# Mutating a minibinder against an archaeal RNA-processing protein

The target was an RNA-processing protein from the TACK group, possibly a single domain of it.

Target sequence: MQYGGAPLTSGITRLYCRVPLDRVGVLIGENGQVIRDLMRRTMTIIRVDSQNGTVVIEPESPNVPPINLLKAQDFIKAIAYGFSPERALRVLDEDQILLVIDLKQKVGPSPNHITRVKGRIIGEKGKARKIIEEMTGTYISVYDTYVAIIGDYESATAAREAIEMLIEGRQHATVYRYLERVMRQIKRRKITKLWE

Starting binder sequence: HMTLEERIRRALEEVLEQHEEARMLYEFFRREGNEEERGLLNFGVVYYMGKVLRARDEEEKEEVAQEFLRFLRKLYVTVRNSQ

All structures and changes in binding described here are computational predictions, not experimental observations.

1. E13N came out level with the starting design in the prediction. Glu13, in the binder's first helix, had rested against target Gln2, whereas the shorter, neutral Asn13 made no lasting contact. That touch near the target's N-terminus apparently mattered little, and the starting design remained the baseline.

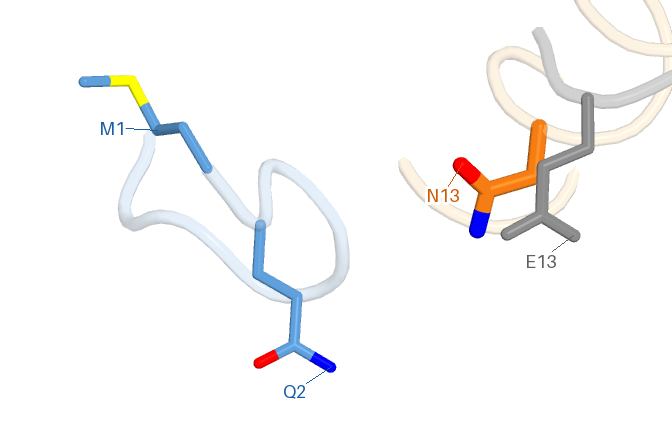
E13N beside target Met1 and Gln2, with the old side chain in gray, the new one in orange and target residues in blue. The close-ups each come from a single predicted structure, whose polar contacts are dashed; the description keeps to bonds found in a majority of the models.

2. R9L/G39N came out ahead in the prediction. In helix 1, Arg9 had lain against target Gln2, while Leu9 met target Leu8, a natural hydrophobic partner. In helix 3, Gly39 had offered no stable contact, but Asn39 settled against the target loop at Gly11 and Ile12 and hydrogen-bonded to the Ile12 backbone. Either mutation could explain the gain, and both entered the baseline.

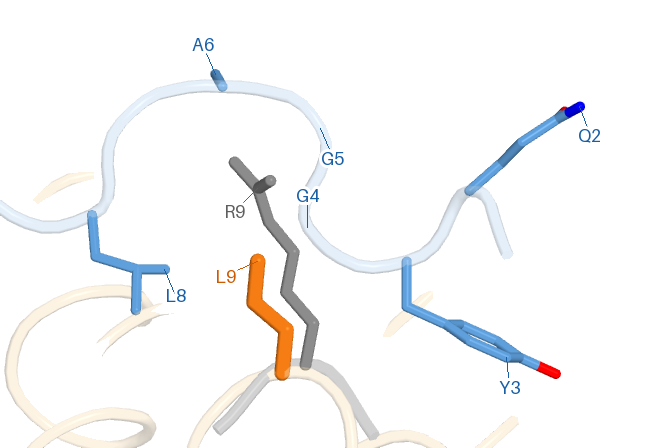
R9L with target residues Gln2 to Ala6 and Leu8.

3. G44A put the design ahead again in the prediction. Gly44, in helix 3, had only grazed target Pro66, and the added methyl group sat against the proline ring. Alanine probably filled a small nonpolar gap, and it also favors a helix more than glycine does. This single mutation was carried forward.

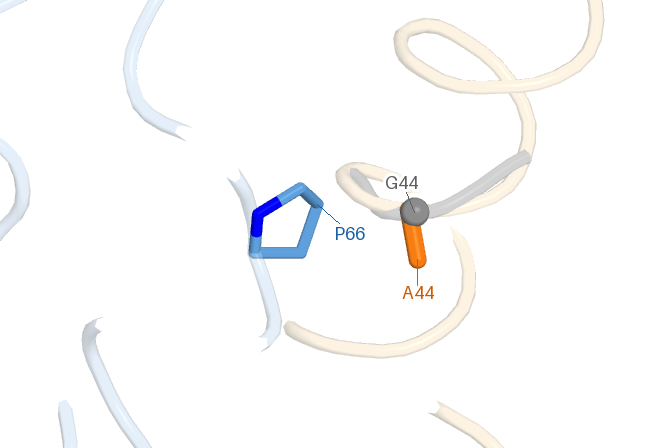
G44A next to target Pro66.

4. With N81Q, the prediction was essentially unchanged. Asn81, near the end of helix 4, had hydrogen-bonded to the backbone of target Leu98 and Val100 and touched Leu99. The longer Gln81 kept the Val100 bond and the Leu99 contact but gave up the bond to Leu98. Either amide seemed to suit this target strand, and the baseline retained Asn81.

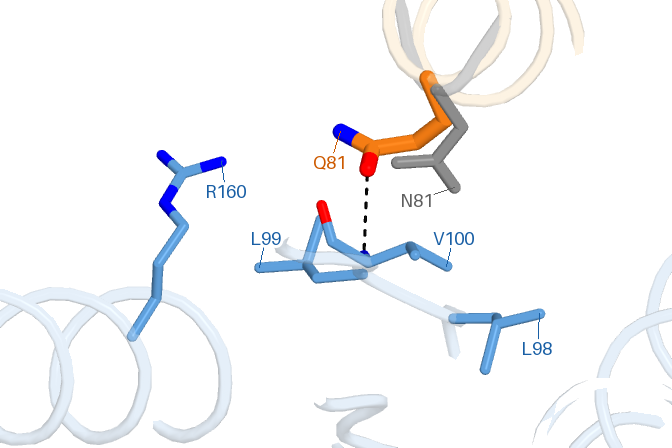
N81Q with target Leu98, Leu99, Val100 and Arg160.

5. E27F/Y47W came out neither ahead nor behind in the prediction. Phe27, in helix 2, reached target Tyr3, where Glu27 had made no persistent contact. Trp47, in helix 3, covered the same target stretch as Tyr47, Asn63 to Pro66, and added hydrogen bonds to the backbone of Asn63 and Val64. The extra contacts brought no net advantage, perhaps because tyrosine already covered this loop adequately. Neither mutation was kept.

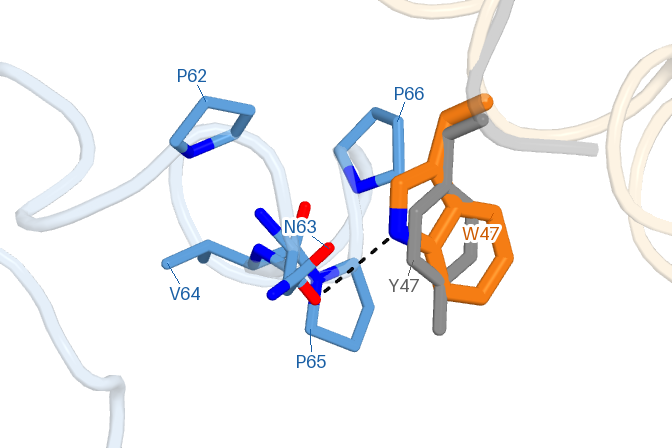
Y47W along the target segment from Pro62 to Pro66.

6. Y26G/E27Y also drew level with the baseline in the prediction. Neither helix 2 residue had held the target consistently in the baseline; afterward, Gly26 merely brushed target Tyr3 and Gly4, and Tyr27 found no partner. Nearby contacts shifted, with binder Leu12, Ala22 and Arg30 engaging the target's N-terminal segment while binder Glu5 let go of target Pro7 and Leu8. This region appeared to accept alternative arrangements, and the baseline stood.

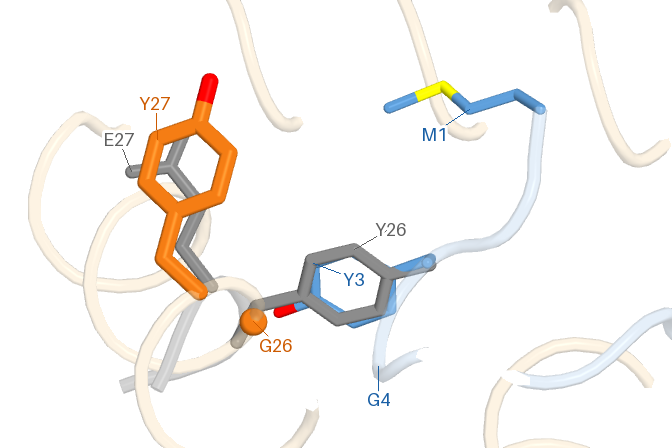
Y26G/E27Y near target Met1, Tyr3 and Gly4.

7. F43W/R70T came out behind in the prediction and was discarded. Phe43, in helix 3, had nestled among target Thr13, Pro59, Pro62 and Pro66. The bulkier Trp43 exchanged Pro62 for Val64 and Leu69, and binder Asn39 lost its hydrogen bond to the target Ile12 backbone. In helix 4, the short, uncharged Thr70 could not maintain the salt bridge from Arg70 to target Glu94. Crowding by the indole, the lost charge pair, or both could have been responsible.

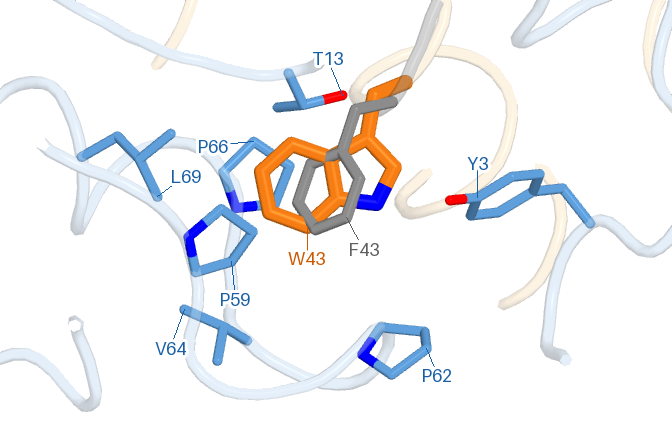
F43W among target Tyr3, Thr13, Pro59, Pro62, Val64, Pro66 and Leu69.

8. E27F alone made no appreciable difference to the prediction. As in variant 5, the phenylalanine leaned on target Tyr3, which Glu27 had not engaged. Aromatic rings often pair favorably, but this pair evidently added little, and the mutation was left out.

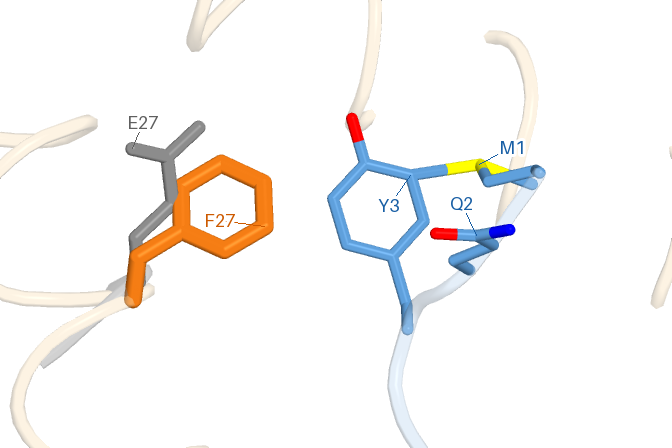
E27F beside target Met1, Gln2 and Tyr3.

9. For L9M/E27I, the prediction was again a tie. Binder Met9 preserved the contact of Leu9 with target Leu8 and extended to target Met1, while Ile27, unlike Glu27, touched target Tyr3. Additional nonpolar contact with the target's first few residues once more yielded no net gain, so the baseline was unchanged.

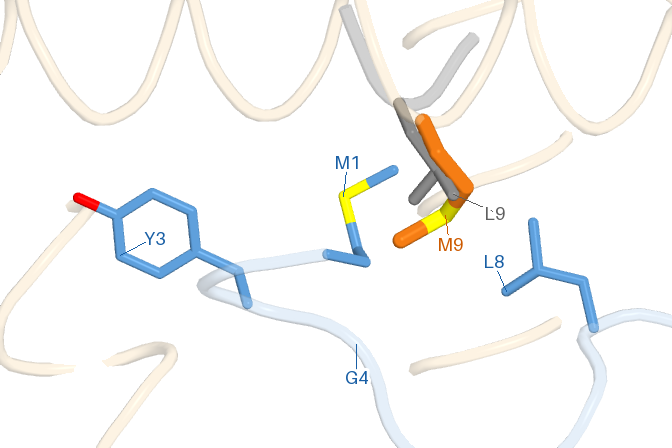
L9M with target Met1, Tyr3, Gly4 and Leu8.

10. E27N/K74L came out ahead in the prediction and became the baseline. Neither Glu27 nor Asn27 had a regular partner on the target. Lys74, in helix 4, had lain against target Ile67, Leu70 and Lys71, with a salt bridge to target Asp74 and a hydrogen bond to the Gln96 backbone. Leu74 kept the packing and surrendered both polar interactions. A leucine may suit this largely nonpolar helix face better than a lysine, whose charge is costly to withdraw from water and lay near target Lys71. The contacts pointed to position 74 as the likelier cause, although neither mutation was tested alone.

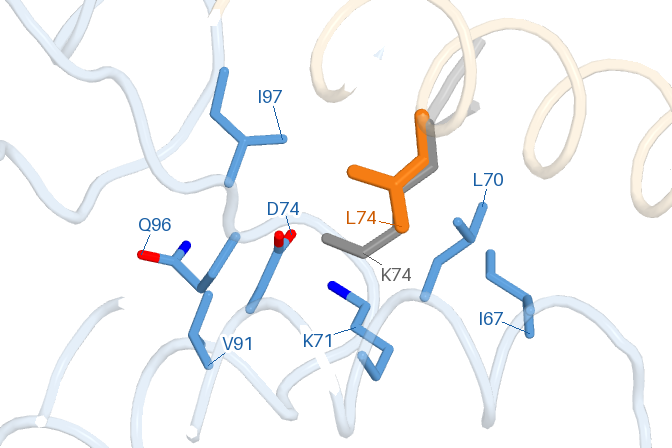
K74L with target Ile67, Leu70, Lys71, Asp74, Val91, Gln96 and Ile97.

11. F43Q/Y47L fell far behind in the prediction and was not retained. Of the target residues around Phe43, the polar Gln43 kept only Thr13, losing Pro59, Pro62 and Pro66. Leu47 touched only target Pro65, where Tyr47 had spanned Asn63 to Pro66, and binder Asn39 also lost its packing against target Ile12. Flat aromatic rings fit well against prolines, so removing both probably stripped the center of the interface. The share due to each mutation was not resolved.

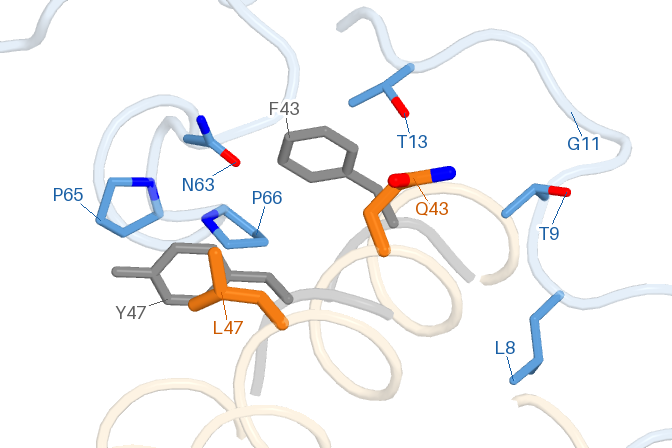
F43Q/Y47L with target Leu8, Thr9, Gly11, Thr13, Asn63, Pro65 and Pro66.

12. The prediction placed L16Y/L74M behind the baseline. Tyr16, in helix 1, reached target Met1, which Leu16 had not, and binder Met74 met the same target residues as Leu74: Ile67, Leu70 and Lys71. The contacts did not explain the loss. Methionine's flexibility or a disturbance of the binder's own packing at position 16 may have contributed, and both leucines stayed.

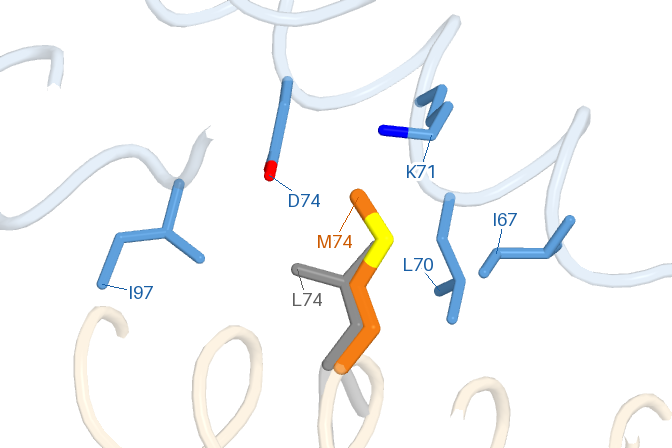
L74M with target Ile67, Leu70, Lys71, Asp74 and Ile97.

13. E36Y/R73H likewise came out behind in the prediction. Glu36, in helix 3, had rested on target Leu15 and hydrogen-bonded to the backbone of target Tyr16. Tyr36 lost both interactions and lay against Tyr16 instead. In helix 4, neither Arg73 nor His73 engaged the target. A carboxylate is a good acceptor for an exposed backbone NH, so its removal was the more evident explanation, though an indirect effect of His73 remained possible. Both mutations were dropped.

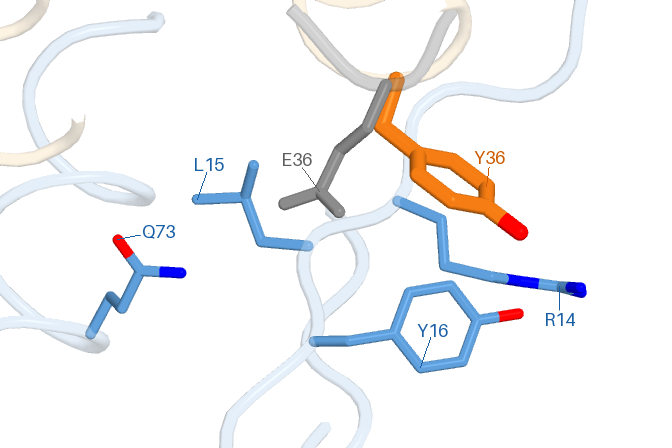
E36Y beside target Arg14, Leu15, Tyr16 and Gln73.

14. L74S left the design behind the baseline in the prediction. Where binder Leu74 had fitted against target Ile67, Leu70 and Lys71, the small, polar serine only skimmed Ile67 and Leu70. This isolated mutation suggested that the position needed nonpolar bulk, and that simply lacking a lysine's charge was insufficient. Leu74 was kept.

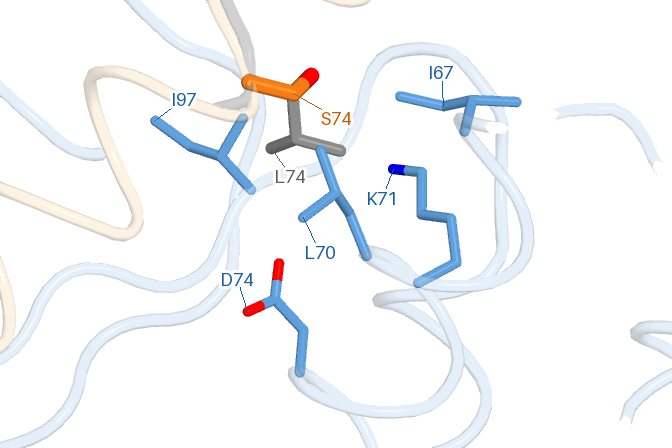
L74S with target Ile67, Leu70, Lys71, Asp74 and Ile97.

15. L12I/L16H came out behind in the prediction and was set aside. In helix 1, Ile12 lost the faint contact of Leu12 with target Tyr3, while His16 gained one with target Met1. These small differences offered no clear explanation. The leucines may have supported the binder's own fold, which a β-branched isoleucine or a polar histidine could unsettle. As in variant 12, replacing Leu16 accompanied a loss without being isolated as its cause.

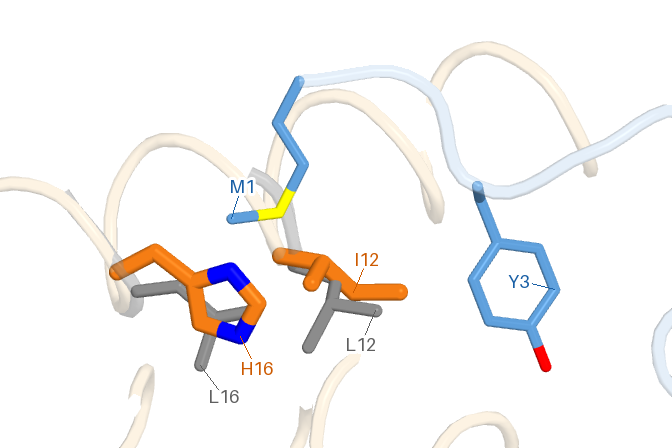
L12I/L16H near target Met1 and Tyr3.

16. N39G/L74K, which restored two starting residues, came out behind in the prediction. Binder Gly39 lost the asparagine's packing against target Gly11 and Ile12, along with its backbone hydrogen bond, and only grazed Thr13. Binder Lys74 recovered the salt bridge to target Asp74 and the bond to the Gln96 backbone, yet these did not rescue the variant. The result supported Asn39 and Leu74 as a pair without separating their effects, and both remained.

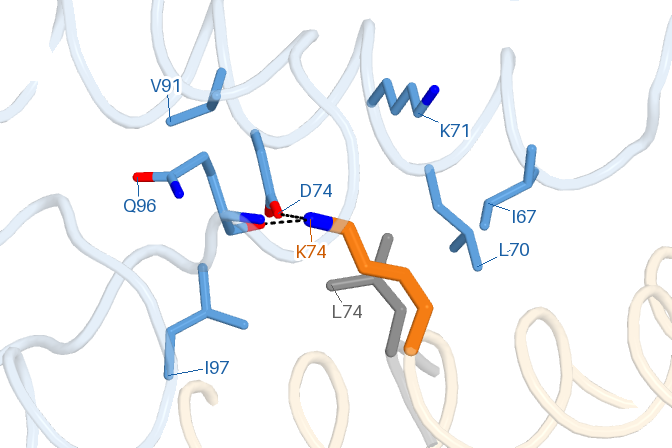
L74K with target Ile67, Leu70, Lys71, Asp74, Val91, Gln96 and Ile97.

The best design overall was variant 10, carrying R9L/E27N/G39N/G44A/K74L. It came out far ahead of the starting design in the prediction, and its interface was modelled with confidence.

Final binder sequence: HMTLEERILRALEEVLEQHEEARMLYNFFRREGNEEERNLLNFAVVYYMGKVLRARDEEEKEEVAQEFLRFLRLLYVTVRNSQ

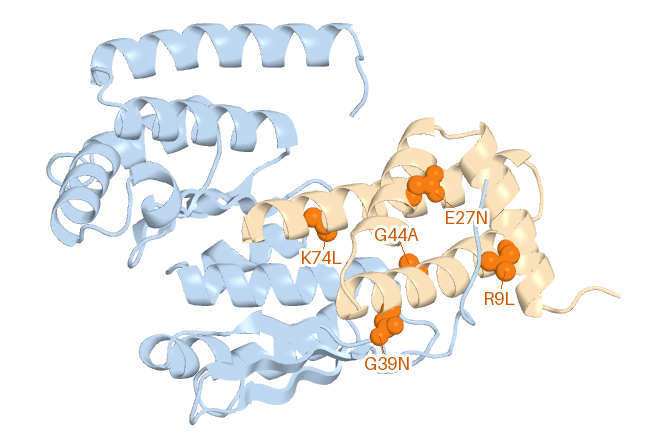
The final complex, with the target in pale blue, the binder in pale orange and side chains that differ from the start as orange spheres.

The predictions favored a binder that covered the target's proline-rich stretch, Pro59 to Pro66, with aromatic rings: phenylalanine at binder position 43 and tyrosine, or apparently tryptophan, at 47. A small alanine at 44 improved the fit against target Pro66. On the adjoining target helix, Ile67 and Leu70 were met by nonpolar side chains, with leucine preferred at binder position 74, alongside Phe71, Leu40 and Leu75. Leucine or methionine at binder position 9 suited target Leu8.

Around this core, the favored designs offered polar groups to the target backbone: Glu36 to Tyr16, Asn39 to Ile12, and an amide at 81 to the strand around Val100. They also retained the salt bridge from binder Arg70 to target Glu94.

The predictions argued most strongly against removing both aromatic rings at 43 and 47, and also against a small polar residue at 74. With less certainty, since the mutations came in pairs, they disfavored enlarging Phe43, removing the charge of Glu36 or Arg70, and replacing Leu12 or Leu16. Extra contacts with target Met1 to Tyr3 offered no evident gain in predicted binding.